# Fitting a minibinder to an archaeal N-acetyltransferase

A surface that mixes aromatic rings, charged side chains and exposed backbone poses a problem of compensation. A binder can gain by covering the rings, but every polar group it strips of water needs a new partner. The target here, an archaeal ribosomal-protein-alanine N-acetyltransferase, presents such a surface to a 92-residue minibinder. All structures and binding outcomes below are computed, and none is measured.

Target sequence: MIRKAKMQDLEELCRIEKLCFKRERYSKEFIFHLLESPDIYSFVFEENKRIVGSVIISFHRNTARIISIAVHPSHRKKRIGKKLLDSAEEKAKQSNIRSIVLEVSTENKDAVKFYLSNKYKIAGLIKDYYGAGRDAYRMSKKL

Starting binder: MIEELTRKVEEKVREELGDDVDIEIKVHPLQKHLQLGDEEDYSEGYRLVFHVYTEDHEFAIVAEPLGNGEYILRIHNLTTKKRKVERVRLSQ

This is the structural model for those sequences.
């Protein structure tokens, strides 16, 4: 079940963060900041009263930016990532967003494939975005 | 912390563009997508990204914590393709 994230999801969002990522874990403080920000939208996939996936998207003028998408490792075969992405894109359309952009490590081949399969295109390269020698693709999709 | 770091970011943009520039800033943590690490330690802090918009320029500025209130700012002027690295210290 996909729904909008609520402030009371804070502890579950921290839990998913730990399960999905080994590096760059968002602190509880920053997840709180994201949840209270008016131009940031987050959706969660809830299964059996537990959060098993999330997406965080930021709006600015007519562009949205995907900040994070996470899916519980045990649930990745269920297309939860696509469902979360579709929900974020639908919210963007309803908000007069004309394009969605994101930055992703060139080394994150699974995420790049995921976005390509969802009709995102590689629109550019930002050298050293993730640190020296660690580049990012800028990917985009016109809505 | 975010407010003071934002002011430092604004200062660095004004050093490059001048004081008479309208600046809009959006902040979020470093982007992550479907990553699964096998294990390994992770950094004590997290990196923040400042997207800075002016009439003629766009920046992406990645702030990496060094501890003790210090940060490295990796400044990417996305319009000119120039890159710069600065160290800043917060008051606290």
């Amino acid at each position: 079940m996909i729904r909008k994230a609520k402030m009371q999801d804070l502890e579950e969002l921290c839990r998913i963060e730990k399960l999905c990522f080994k590096r760059e874990r968002y602190s509880k403080e920053f997840i709180f900041h994201l949840l209270e920000s008016p131009d940031i939208y987050s959706f969660v996939f809830e299964e059996n009263k537990r959060i098993v996936g999330s997406v965080i998207i930021s709006f600015h003028r007519n562009t949205a930016r995907i900040i994070s998408i996470a899916v519980h490792p045990s649930h990745r075969k269920k297309r939860i990532g696509k469902k979360l992405l579709d929900s974020a894109e639908e919210k963007a359309k309803q908000s007069n967003i004309r394009s969605i952009v994101l930055e992703v490590s060139t080394e994150n081949k699974d995420a790049v494939k995921f976005y390509l399969s969802n009709k995102y295109k590689i629109a550019g390269l930002i050298k050293d975005y993730y640190g020296a020698g660690r580049d990012a693709y800028r990917m985009s999709k016109k809505l | 912390m975010i407010e003071e770091l934002t002011r430092k970011v604004e200062e660095k943009v004004r050093e490059e563009l001048g004081d008479d520039v309208d600046i809009e800033i959006k902040v979020h943590p470093l982007q992550k997508h479907l990553q699964l690490g096998d294990e390994e330690d992770y950094s004590e802090g997290y990196r923040l990204v400042f997207h800075v918009y002016t009439e003629d320029h766009e920046f992406a500025i990645v702030a990496e914590p060094l501890g003790n209130g210090e940060y490295i700012l990796r400044i990417h002027n996305l319009t000119t393709k120039k890159r710069k690295v600065e160290r800043v210290r917060l008051s606290q």

The binder begins with a central loop, positions 30 to 35, lying against the target, flanked by a second loop and several strands. Each variant is made from the best design so far, called the reference, and is compared with it. Residues such as Y26 belong to the target unless marked as the binder's, and numbered positions always refer to the binder.

## The first strand and the central loop

The first variant combines E to L at position 24 with P to M at position 29. Its predicted effect on binding is unfavorable, and the starting design remains the reference. The glutamate forms a salt bridge with R61 and a hydrogen bond with H60, whereas leucine only grazes H60. Methionine keeps the proline's packing on Y26 and F30 but loses L34. Either the missing charge or a less rigid approach to the loop could be responsible.

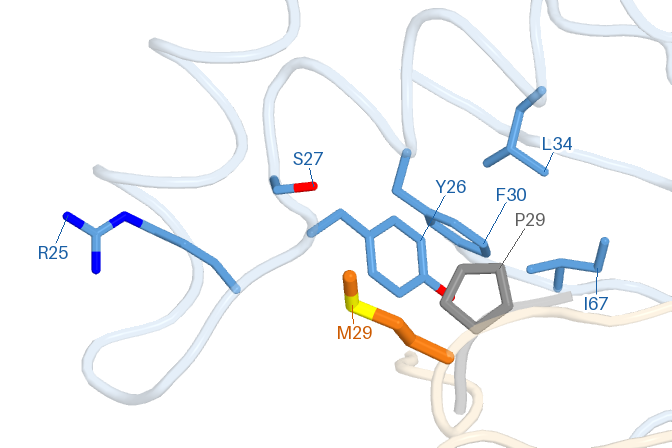
P to M at position 29 near target Y26, F30 and L34, with the old side chain gray, the new one orange and target residues blue. The close-ups each come from a single predicted structure, whose polar contacts are dashed; only those that persist from model to model count as bonds in the text.

With K to R at position 32, the modelled hold on the target tightens, and this variant becomes the reference. Arginine retains the lysine's salt bridge with E17, its packing on F21, E24 and Y26, and its backbone pairing with I67 and I69. It adds hydrogen bonds to Y26 and S68. The likely advantage is the guanidinium group, which carries the same charge but donates hydrogen bonds in more directions.

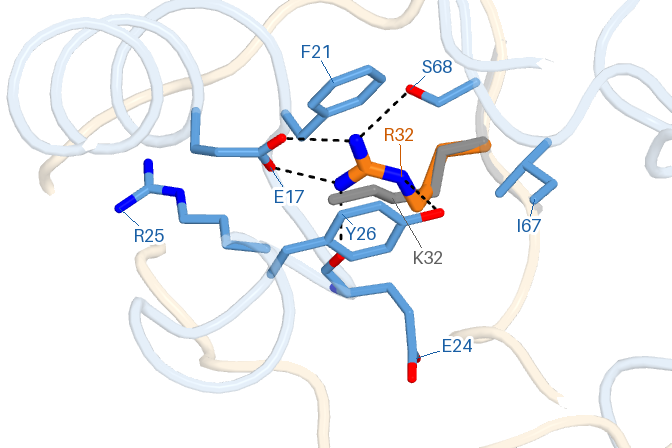
K to R at position 32, with target E17, F21, Y26 and S68.

In the presence of H to F at position 28 and L to V at position 34, predicted binding appears greatly diminished, and both edits are dropped. Phenylalanine stays on I67 and exchanges R65 for S58. Valine preserves the backbone pairing with I69 but loses the leucine's packing on I69, A111 and F114. A side chain too short for this hydrophobic patch is a plausible cause, although the edits are not tested apart.

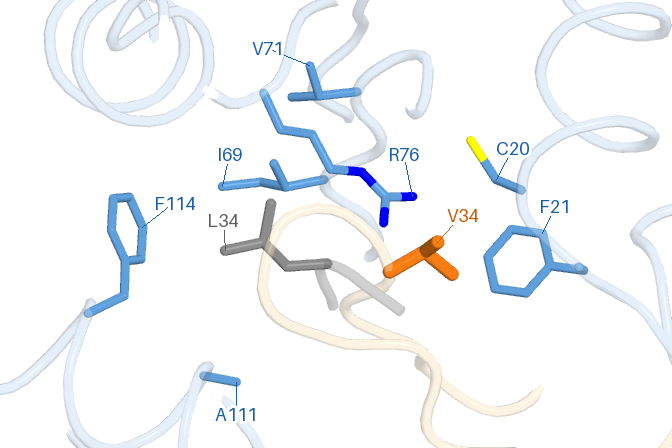
L to V at position 34, with target I69, A111 and F114.

For Q to D at position 35 together with R to I at position 83, the computed effect on binding is favorable, and both enter the reference. The glutamine makes only glancing contacts, while the shorter aspartate packs on F21 and hydrogen-bonds to N108. Isoleucine lies against K127 as arginine does, without setting one positive charge beside another. Either change may contribute.

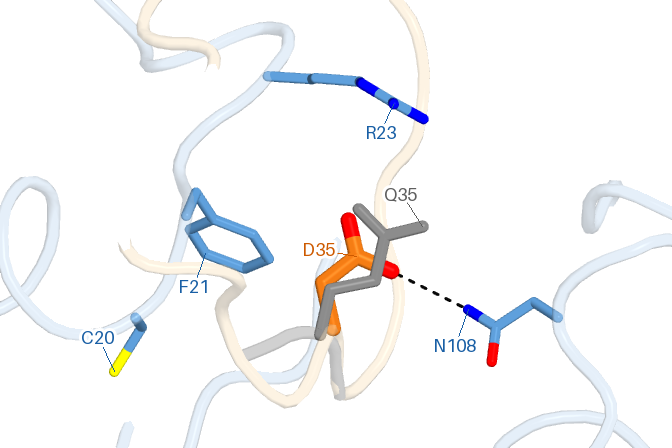
Q to D at position 35, with target F21 and N108.

With G to E at position 37, the predicted hold is essentially unchanged, so glycine stays. It barely reaches K22, and the glutamate that replaces it comes near the like charge of D110. Any repulsion there seems mild or offset elsewhere.

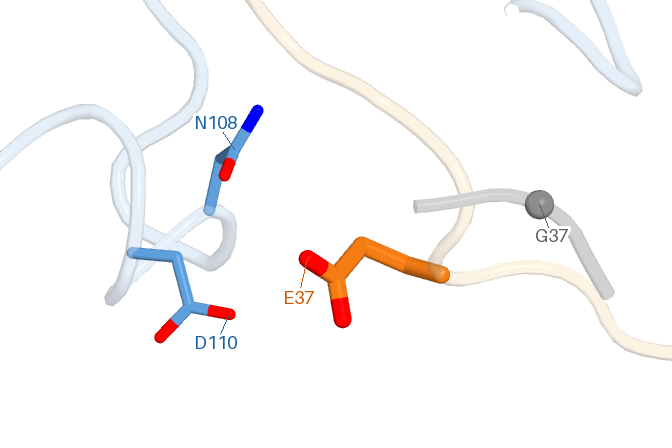
G to E at position 37 near target N108 and D110, with the old binder laid onto the new pose.

## Contacts around target F21 to F30

In the presence of Y to A at position 46 and H to F at position 51, modelled binding appears enhanced, and the pair is carried forward. The tyrosine rests on S27 and F30. Alanine packs on E24, Y26 and F30 and pairs its backbone with R25, suggesting that a small residue lets the chains approach more closely. On the second strand, phenylalanine gives up the histidine's hydrogen bond to R65 but packs on both R65 and E103. The gain belongs to the two edits jointly.

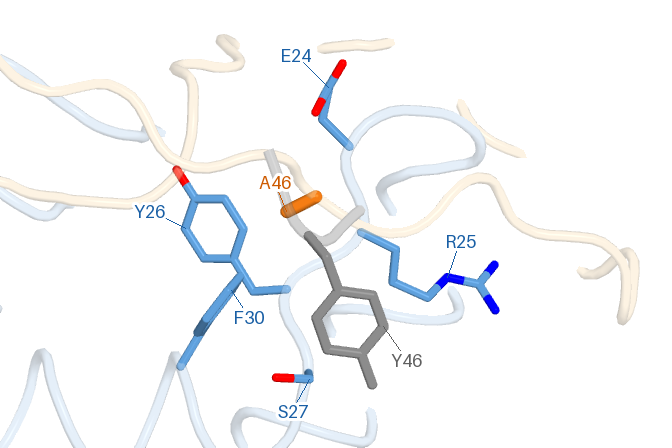
Y to A at position 46, with target E24, R25, Y26 and F30.

The expected effect of R to Y at position 32 with Y to N at position 53 is strongly unfavorable, and the reference stands. Tyrosine at position 32 touches F21 and R25 but loses the salt bridge with E17, the side-chain hydrogen bonds and the backbone pairing with I67 and I69. Asparagine at position 53 makes no lasting contact, whereas the original ring packs on H60 and hydrogen-bonds to R65.

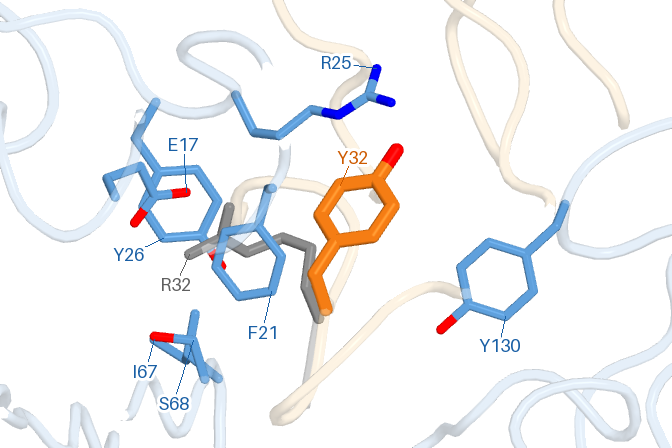
R to Y at position 32, with target E17, F21, R25 and Y26.

With R to Y at position 32 now accompanied by S to M at position 43, the predicted hold loosens sharply, and neither edit is kept. Methionine packs on R25 just as serine does, while tyrosine again forfeits the arginine's polar network. The same loss beside different partner edits points to position 32, where a rigid, neutral ring seems a poor substitute for a long cation.

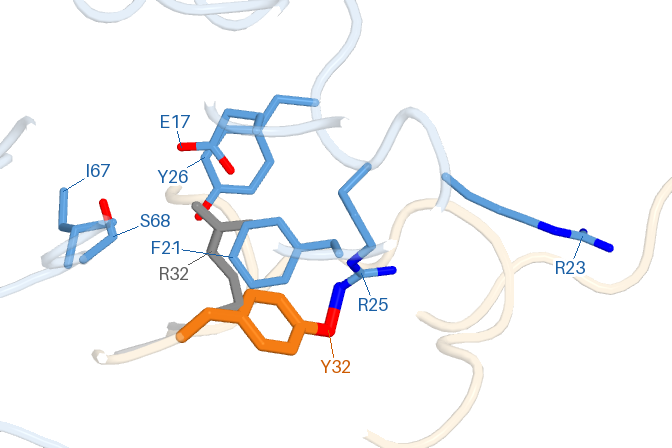
R to Y at position 32 in the variant with methionine at position 43, near target E17, F21 and R25.

## Along the central loop

In the presence of L to G at position 30 and D to H at position 35, computed binding appears much diminished, so the reference is retained. Glycine keeps the backbone hydrogen bond to Y26 but has no side chain to cover E24, Y129 and Y130. Histidine leaves F21 and N108 for V71 and F114, and binder L34 loses its packing on I69. The loop appears to settle differently, perhaps helped by glycine's flexibility.

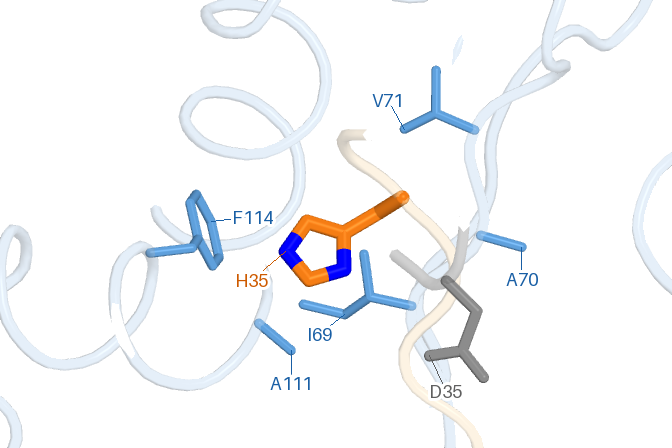
D to H at position 35 near target V71 and F114, with the old binder laid onto the new pose.

For Q to Y at position 31 with D to M at position 35, the predicted effect is strongly unfavorable, and both are set aside. The glutamine hydrogen-bonds to E103 and Y129 and, through its backbone, to Y130. Tyrosine loses these bonds and only packs on I66 and I67. Methionine moves to F114, abandoning F21 and N108. Added nonpolar contact apparently fails to repay the lost hydrogen bonds.

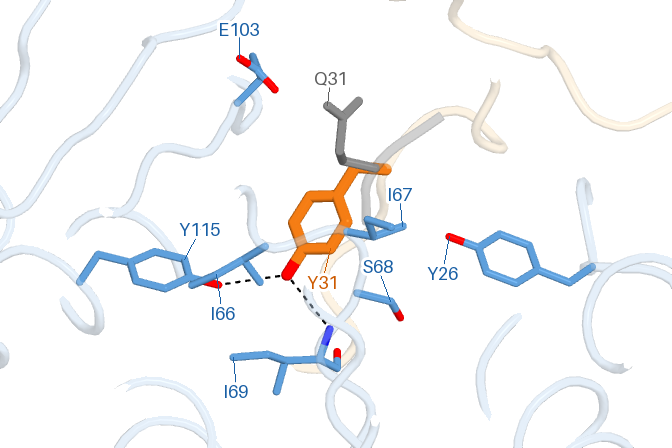
Q to Y at position 31, with target I66, I67 and E103.

With L to M at position 30, the modelled hold is about the same, and leucine remains. Methionine reproduces the packing on E24, Y129 and Y130 and the backbone bond to Y26. This site seems to accept either shape of medium-sized hydrophobic chain.

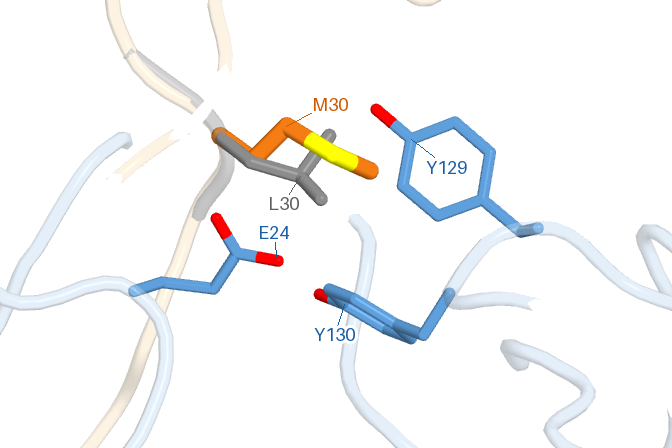
L to M at position 30, with target E24, Y129 and Y130.

In the presence of Q to T at position 31 and R to Q at position 32, predicted binding appears greatly diminished, and the reference stays. Threonine bonds to Y130 and the E103 backbone but loses Y129. Glutamine at position 32 preserves the backbone pairing and hydrogen-bonds to E17 and S68, yet it forms no salt bridge and no longer reaches E24. Charge and length may therefore matter even when hydrogen bonds survive, though the threonine could share the cost.

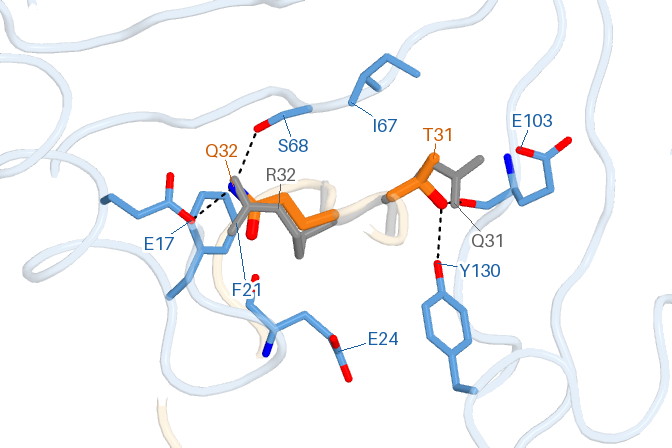
Q to T at position 31 and R to Q at position 32, with target E17, S68, E103 and Y130.

## The sheet and its neighboring loops

The computed effect of F to L at position 51 is unfavorable, so phenylalanine is kept. Leucine still packs on R65 but loses E103. A broad aromatic face probably spans these side chains better, and it can also interact favorably with arginine's charge.

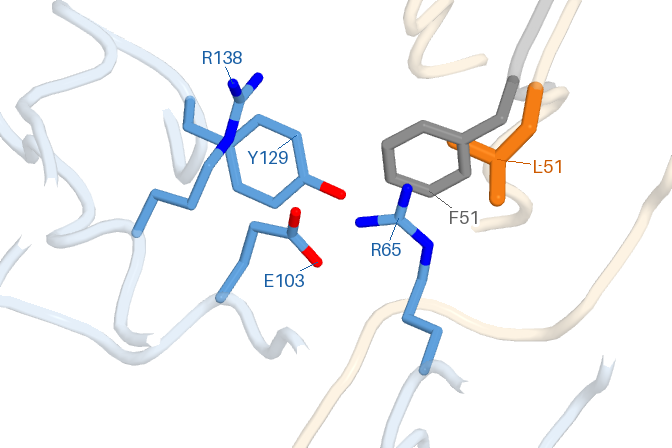
F to L at position 51, with target R65 and E103.

With R to L at position 47 and I to G at position 83, the predicted hold loosens greatly, and both edits are discarded. Leucine keeps the backbone bond to E24 but loses the arginine's salt bridge with that residue and its hydrogen bond to the Y130 backbone. Glycine gives up K127 and may also destabilize its strand. Removing the like charge near R134 seems insufficient compensation.

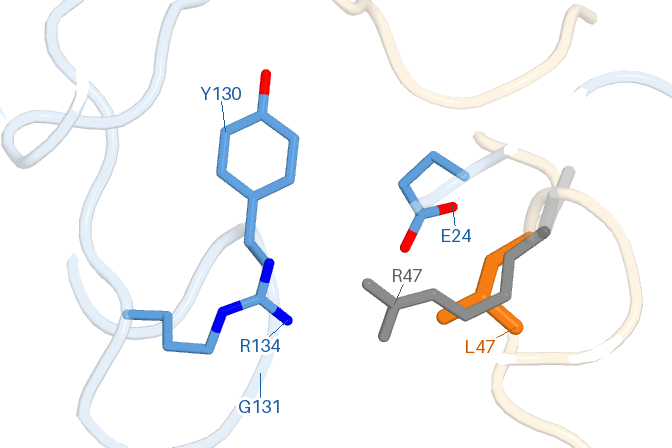
R to L at position 47, with target E24, Y130 and R134.

In the presence of L to N at position 34 and R to Q at position 74, modelled binding appears much diminished, and the reference is retained. Asparagine contacts A70 and V71 and bonds to the V71 backbone, but loses the packing on I69 and F114. Glutamine at position 74 keeps the hydrogen bond to the D128 backbone and loses that to Y129. Like the valine variant, this one suggests a need for hydrophobic reach at position 34, again without isolating it.

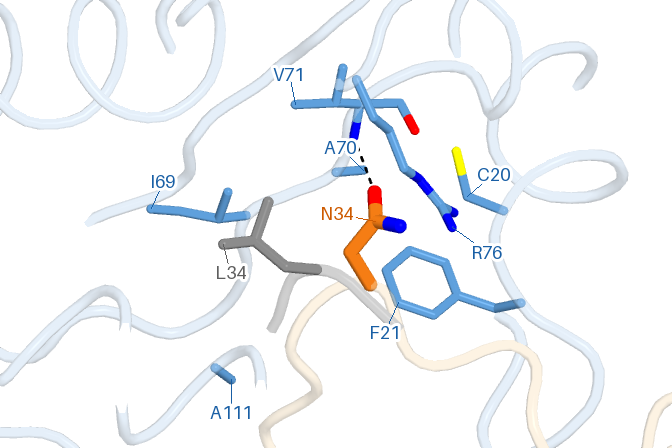
L to N at position 34, with target I69, A70 and V71.

For E to K at position 39, the predicted effect on binding is essentially null, and glutamate stays. Neither side chain makes steady contact with the target, which probably explains why reversing the charge matters so little.

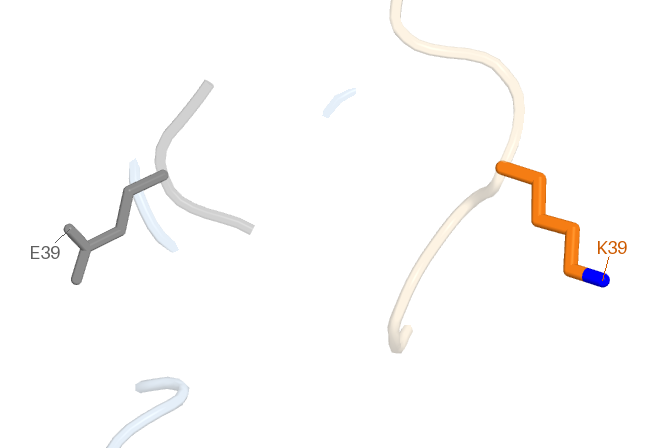
E to K at position 39, with the old binder laid onto the new pose and no target residue near enough to draw.

With L to M at position 30 and H to Y at position 33, the expected hold loosens, and neither edit is adopted. Methionine keeps the leucine's contacts and is neutral alone, which implicates the tyrosine. Histidine nestles among I66, L102, V104 and Y115, bonding to Y115 and the E103 backbone. Tyrosine lies instead against S105 and N108, and the backbone pairing of positions 32 and 34 with I67 and I69 disappears. The larger ring probably does not fit and displaces its neighbors.

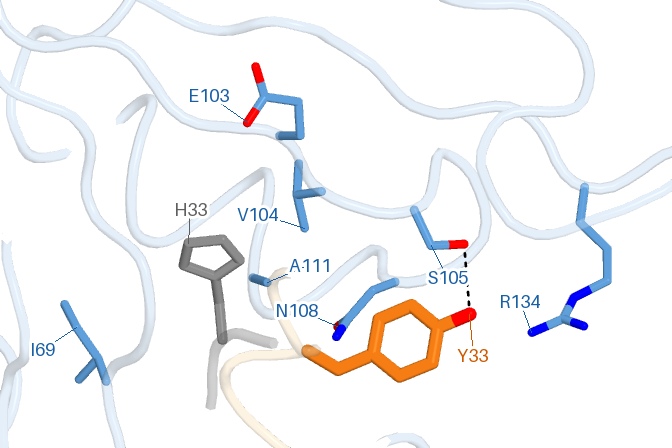
H to Y at position 33, with target E103, V104, S105 and N108.

In the presence of V to T at position 62, predicted binding appears diminished, so valine remains. Threonine packs on Y129, which valine only brushes, while binder R74 loses its hydrogen bonds to the D128 and Y129 backbone. The local contacts do not explain the decline, although that indirect loss may contribute.

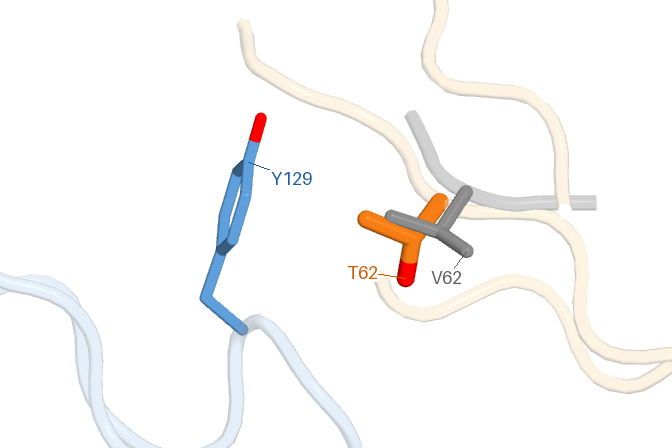
V to T at position 62, beside target Y129.

## The assembled interface

The best design overall carries K to R at position 32, Q to D at position 35, Y to A at position 46, H to F at position 51 and R to I at position 83. It is predicted to bind far better than the starting design, and its interface is modelled with confidence.

Final binder: MIEELTRKVEEKVREELGDDVDIEIKVHPLQRHLDLGDEEDYSEGARLVFFVYTEDHEFAIVAEPLGNGEYILRIHNLTTKKIKVERVRLSQ

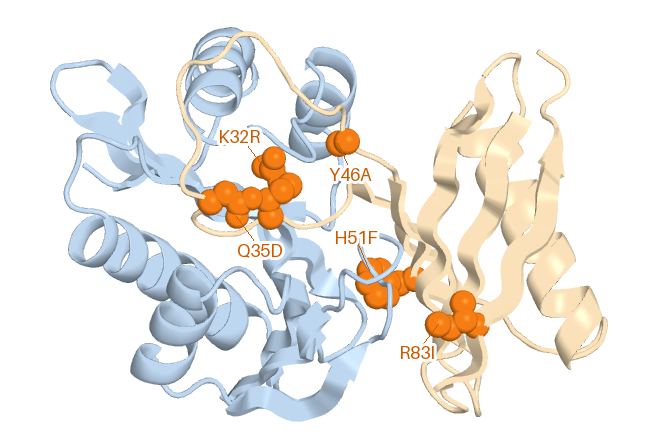
The whole final complex, with the target pale blue, the binder pale orange and side chains that differ from the start as orange spheres.

## What the target asks of a binder

The predictions favor a central loop that pairs its backbone with I67 and I69 and matches each side chain to a distinct site. Position 30 suits leucine or methionine against Y129 and Y130, and position 31 suits glutamine between E103 and Y129. Position 32 favors arginine, reaching E17, Y26 and S68. Position 33 suits a compact, hydrogen-bonding histidine, position 34 a leucine that reaches F114, and position 35 a short aspartate beside N108.

Around the loop, the favored design has alanine at position 46, allowing backbone contact with R25, and phenylalanine at position 51, across R65 and E103. It keeps glutamate at position 24 for R61, tyrosine at position 53 for H60 and R65, arginines at positions 47 and 74, and isoleucine at position 83 against K127. Many of these preferences, in the loop and around it, rest on paired edits and are correspondingly less certain.

The predictions disfavor tyrosine at positions 31 to 33, loss of charge at position 32, shorter or polar side chains at position 34, leucine at position 51 and threonine at position 62. The charge changes tried at positions 37 and 39 offer no computed gain. Overall, the predictions favor close packing that preserves the salt bridges and backbone hydrogen bonds around it.